Interviewer: The target is bacterial small ribosomal subunit protein uS8: MTDPISDMLTQIRNGLSAKKGELSLRHSILKENLARVLEHEGWIKKVEVTGEGIEKSLRLELSYTPTGIPSITGIKRVSKPGQRIYARVTEIPRMRLGVGATIISTSRGIMTDKQARREKIGGEVICQIW

The starting nanobody, numbered sequentially, is: EVQLVESGGGLVQAGGSLRLSCAASGFPVRFFLNDWYRQAPGKQRVVVASIVNDGRTGYSNSVKGRFTISRDNAKNTVYLQMNSLKPEDTAVYYCAAERGGLGDIEPIYYWGQGTQVTVSS

Designer: All structures and binding effects here are predictions, not measurements, and may be mistaken.

Interviewer: What happens with lysine in place of the binder's Phe32, and methionine in place of both Arg56 and Gly58?

Designer: Predicted binding is much weaker. In the starting binder's CDR2 loop, Arg56 lies against target Trp43 and hydrogen-bonds to the backbone of target Val99. Methionine cannot donate that bond, but the mutant has no reliable pose to show which mutation matters.

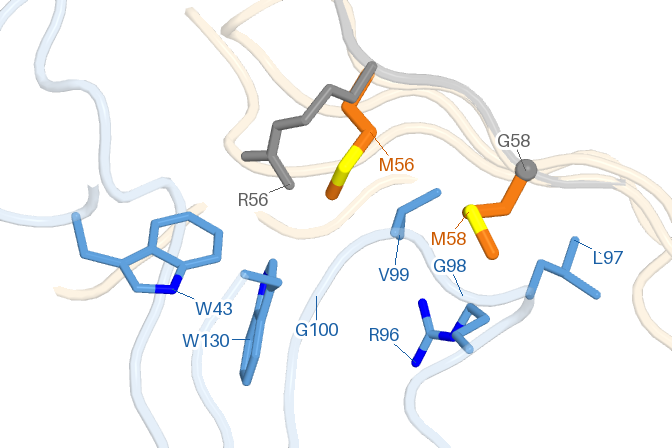
Methionines in place of Arg56 and Gly58, overlaid on the earlier pose, with old side chains gray, new ones orange and target residues, including Trp43 and Val99, blue. In every panel, a dashed line is a polar contact in that particular model; the discussion ignores those that don't recur across predictions.

Interviewer: And tryptophan in place of both Arg56 and Gly58?

Designer: That is a large predicted loss too, with no dependable placement. Gly58 only grazes target Leu97 and Val99, and two bulky rings may not fit this region. The start remains the running best.

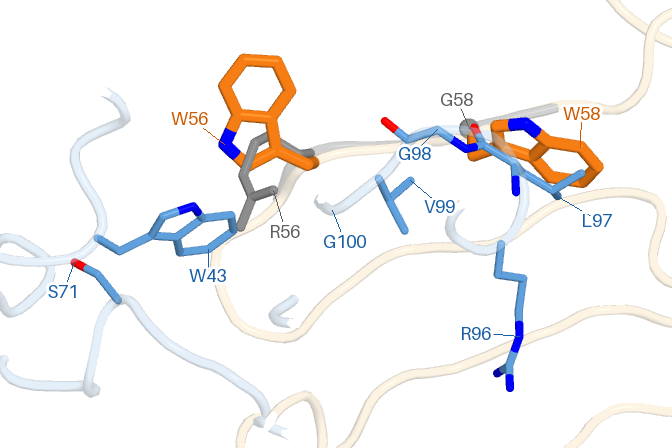
Tryptophans in place of Arg56 and Gly58, overlaid on the earlier pose near target Trp43, Leu97 and Val99.

Interviewer: What about threonine in place of Val52, tyrosine in place of Arg99 and isoleucine in place of Leu102?

Designer: They are expected to hurt. Binder Arg99 has no steady contact, but Val52 rests on target Val99, and Leu102 in CDR3 meets target Leu9, Thr10, Arg13 and Ile75. Either greasy contact might suffer, though the new pose is uncertain.

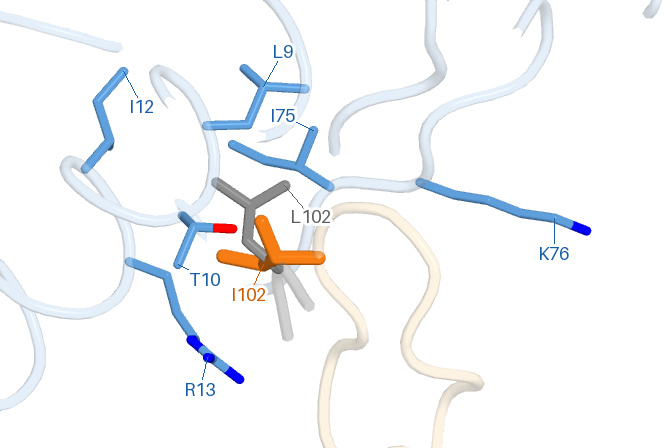
Isoleucine in place of Leu102, near target Leu9, Thr10, Arg13 and Ile75.

Interviewer: How about methionine in place of Arg56 with phenylalanine in place of Gly101?

Designer: This mutant comes out behind in the prediction. It again gives up arginine's hydrogen bonding, and puts a ring where glycine skims target Ile75. Crowding is plausible, but no trustworthy pose confirms it.

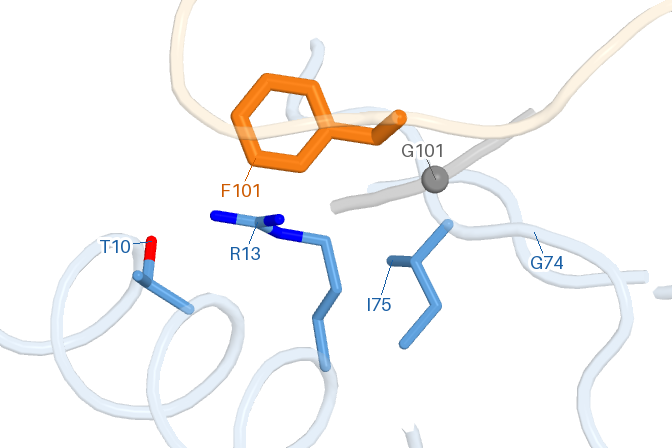
Phenylalanine in place of Gly101, overlaid on the earlier pose near target Arg13 and Ile75.

Interviewer: Leucine in place of Thr57 and tryptophan in place of Glu98?

Designer: Predicted binding is weaker. Thr57 hardly reaches target Val99, whereas Glu98 forms a salt bridge with target Arg96. Tryptophan removes that charge and adds bulk, but with the pose unresolved, the cause stays open.

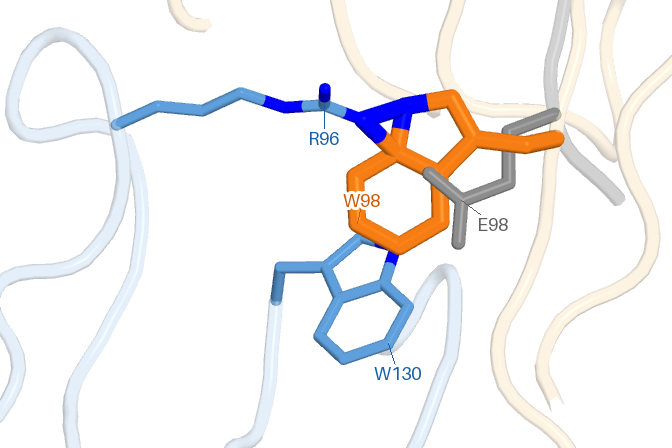
Tryptophan in place of Glu98, near target Arg96 and Trp130.

Interviewer: What follows from serine in place of Phe32, leucine in place of Asn53 and glutamate in place of Tyr109?

Designer: The combination is predicted to be very damaging. Asn53 hydrogen-bonds to target Thr73 and the backbone of target Pro70, which leucine's side chain cannot do. Tyr109's bond to target Arg96 is also at stake. Without a credible pose, both are only suspects.

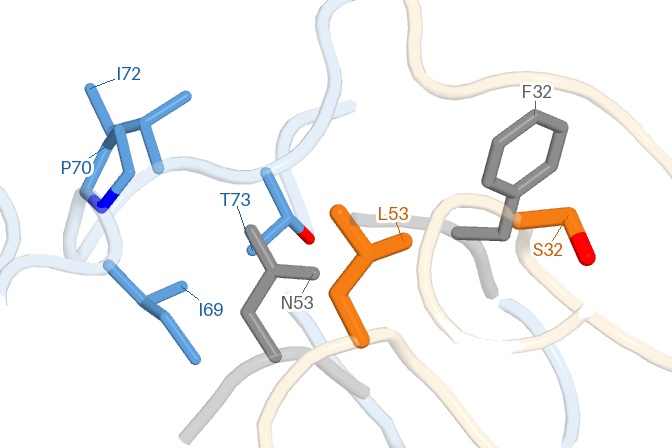
Leucine in place of Asn53 and serine in place of Phe32, near target Pro70 and Thr73.

Interviewer: And alanine in place of both Phe32 and Asp54, with proline in place of Gly103?

Designer: That is a predicted gain, and it becomes the running best. Gly103 only brushes target Arg13, whereas proline settles against Leu9 and Thr10 on a target helix and may also stiffen CDR3. Ala54 now rests on target Ser71, while Ala32, like the phenylalanine, scarcely meets target Thr73.

Elsewhere, binder Val52 gains contact with target Thr73 and Trp130, although Phe31 leaves target Ile69 and Arg56 loses its bond to target Val99. No mutation can take sole credit.

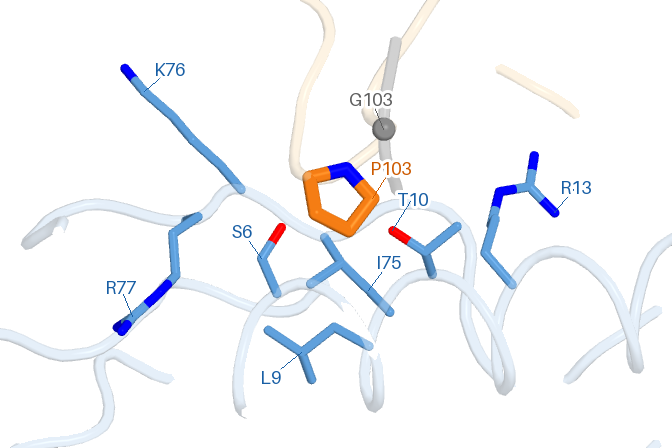
Proline in place of Gly103, near target Leu9, Thr10 and Arg13.

Interviewer: On that background, what about leucine in place of Glu98 and isoleucine in place of Leu102?

Designer: Predicted binding is stronger, so both carry forward into the running best. Position 98 trades its salt bridge with target Arg96 for contact with target Trp130, whose ring suits a hydrophobic partner. Position 102 trades packing against target Arg13 for a backbone-to-backbone hydrogen bond with Ile75, on a target strand. Binder Ser50 and Pro107 also gain contact with target Val99 and Trp130, respectively.

The same isoleucine appears in an earlier losing mutant, so a combination's result need not apply to each member.

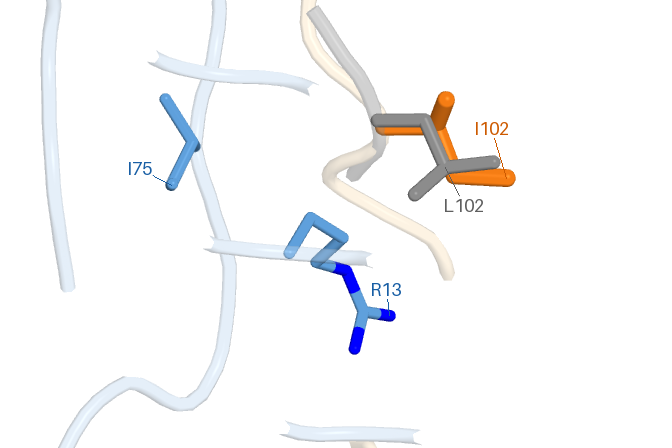
Isoleucine in place of Leu102, beside target Arg13 and Ile75.

Interviewer: Isoleucine in place of Phe31, methionine in place of Leu33 and phenylalanine in place of Pro103?

Designer: These are expected to hurt. Ile31 remains peripheral, and Met33 keeps target Trp130 but loses target Arg96. Phe103 lies against target Ser6, Leu9, Thr10 and Arg77, yet lacks proline's backbone bond to that arginine. Gly101's backbone bond to target Ile75 and Asp104's bond to target Ser6 also go, suggesting that a larger ring does not make up for disturbed hydrogen bonding.

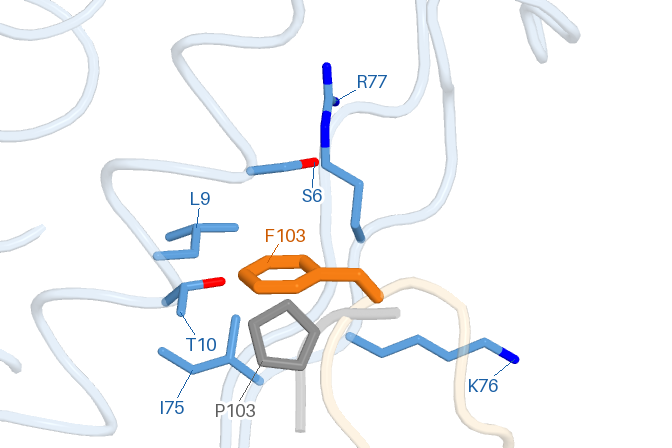
Phenylalanine in place of Pro103, near target Ser6, Leu9, Thr10 and Arg77.

Interviewer: What of glutamine in place of Asn53, serine in place of Ala54 and tryptophan in place of Arg56?

Designer: The mutant falls far behind in the prediction and cannot be placed reliably. Glutamine keeps the amide but may be too long for Asn53's bonds to target Pro70 and Thr73. Ala54 and Arg56 both engage target Ser71 in the running best, by packing and a hydrogen bond respectively, so those contacts are at risk too.

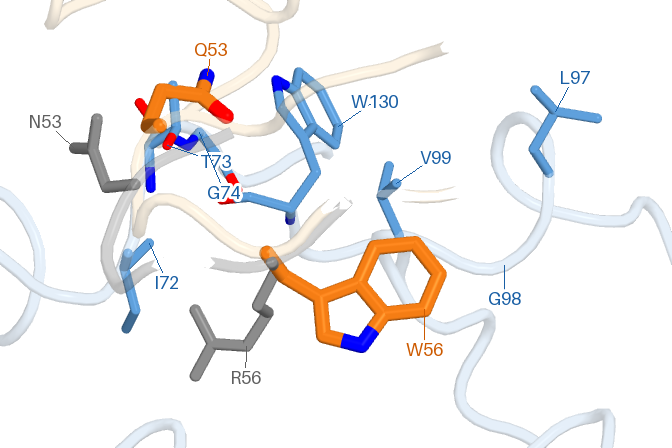
Tryptophan in place of Arg56 and glutamine in place of Asn53, overlaid on the earlier pose near target Thr73 and Val99.

Interviewer: Threonine in place of Val52 and aspartate in place of Glu106?

Designer: The pair gives a predicted loss. Asp106 preserves the salt bridge with target Lys76. Thr52 keeps target Val99 but loses target Trp130, and binder Asp35 stops packing against target Arg96. Both mutants with Thr52 lose, hinting that a hydroxyl suits this hydrophobic patch less than a methyl does.

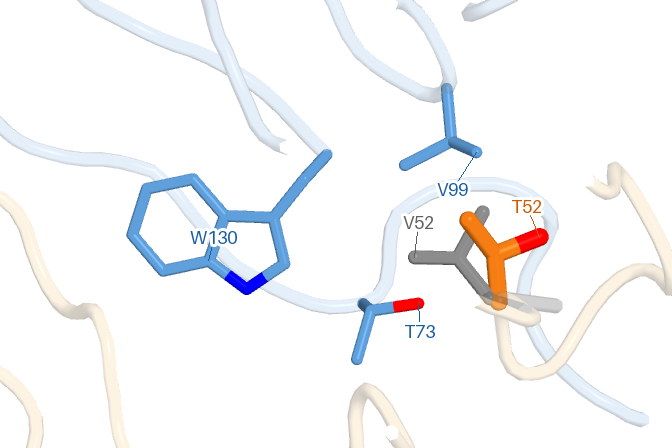
Threonine in place of Val52, near target Thr73, Val99 and Trp130.

Interviewer: How about serine in place of Ala32, asparagine in place of Tyr59 and methionine in place of Asp104?

Designer: Predicted binding is far weaker, and the pose is unclear. Ala32 and Tyr59 make only glancing contacts. Replacing Asp104 removes a like charge near target Asp3, but also the group that hydrogen-bonds to target Ser6. These contacts do not readily explain so large a loss.

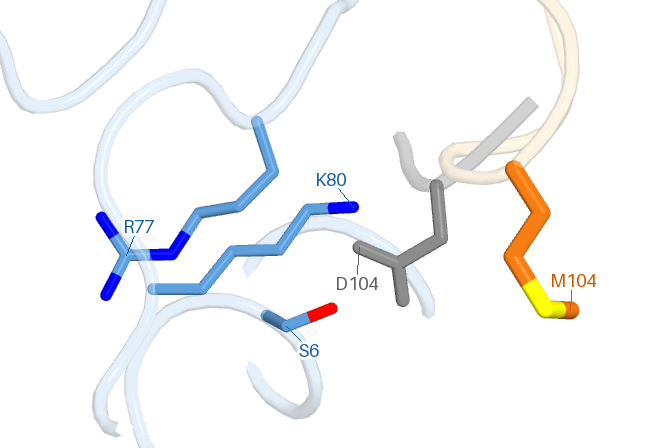
Methionine in place of Asp104, overlaid on the earlier pose near target Ser6, Arg77 and Lys80.

Interviewer: And tyrosine in place of both Asp35 and Pro103?

Designer: That is expected to hurt badly. Tyrosine cannot reproduce Asp35's salt bridge with target Arg96, and may not match proline's fit against target Leu9, Thr10 and Ile75. No convincing pose emerges to separate these explanations.

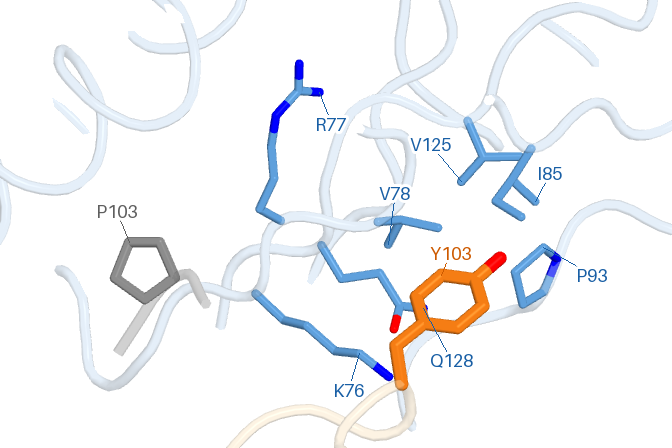
Tyrosine in place of Pro103, overlaid on the earlier pose near target Lys76 and Arg77.

Interviewer: Glutamine in place of Gly101 and tyrosine in place of Asp104?

Designer: The predicted loss is large. Gln101 leans on target Arg13 but lacks glycine's backbone bonds to target Arg13 and Ile75, and Tyr104 finds no steady partner. Binder Asn53, Ala54 and Pro103 also lose contacts. Glycine may permit a loop shape that larger residues disfavor.

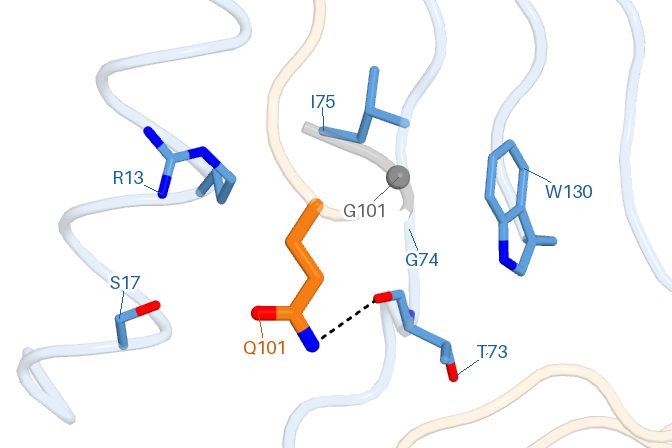
Glutamine in place of Gly101, near target Arg13 and Ile75.

Interviewer: What about leucine in place of Arg56 and tyrosine in place of Leu98?

Designer: Together they are predicted to be highly damaging. Tyr98 still meets target Trp130, but Leu56 loses both target Trp43 and the bond to target Ser71's backbone. Binder Leu33 and Asp35 stop packing against target Arg96, and Ala54 leaves target Ser71. The missing arginine or the larger ring could be responsible.

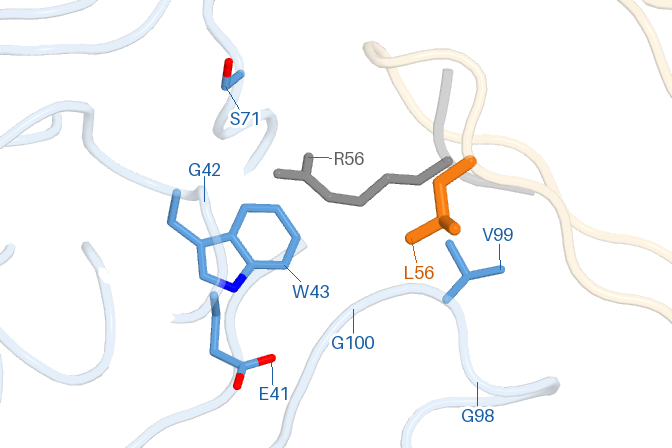
Leucine in place of Arg56, near target Trp43, Ser71 and Val99.

Interviewer: Which design is best overall?

Designer: The one with alanine in place of Phe32 and Asp54, leucine in place of Glu98, isoleucine in place of Leu102 and proline in place of Gly103. Its predicted binding is much stronger than the start's, with moderate confidence in the modelled interface. Its sequence is: EVQLVESGGGLVQAGGSLRLSCAASGFPVRFALNDWYRQAPGKQRVVVASIVNAGRTGYSNSVKGRFTISRDNAKNTVYLQMNSLKPEDTAVYYCAALRGGIPDIEPIYYWGQGTQVTVSS

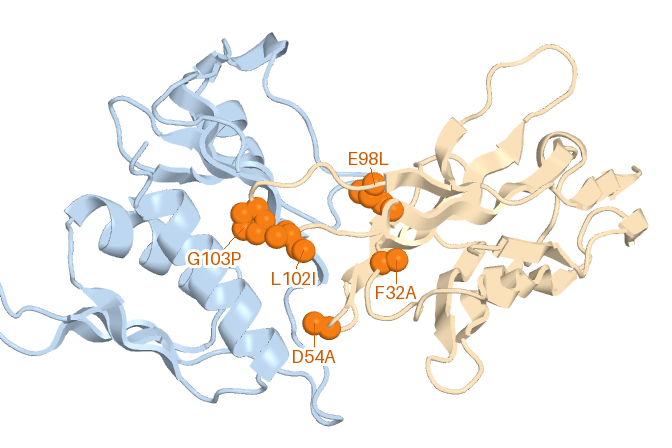
The whole final complex, with the target pale blue, the binder pale orange and side chains that differ from the start as orange spheres.

Interviewer: What does this target want from a binder?

Designer: No mutation appears alone, so each preference is an inference. The predictions favor a CDR3 whose backbone pairs with target Ile75 and Arg77, using glycine at 101, isoleucine at 102 and proline at 103. They favor medium-sized hydrophobic side chains at binder positions 33, 52 and 98 around target Trp130, and a small one at 54 against target Ser71.

Among polar contacts, they favor keeping Asn53 for target Pro70 and Thr73, Arg56 for target Trp43 and Ser71, Asp104 for target Ser6, and acids at binder positions 35 and 106 for target Arg96 and Lys76. They weigh against replacing Asn53 or Arg56, making position 52 polar, enlarging Gly101, or putting aromatic rings at 98 or 103.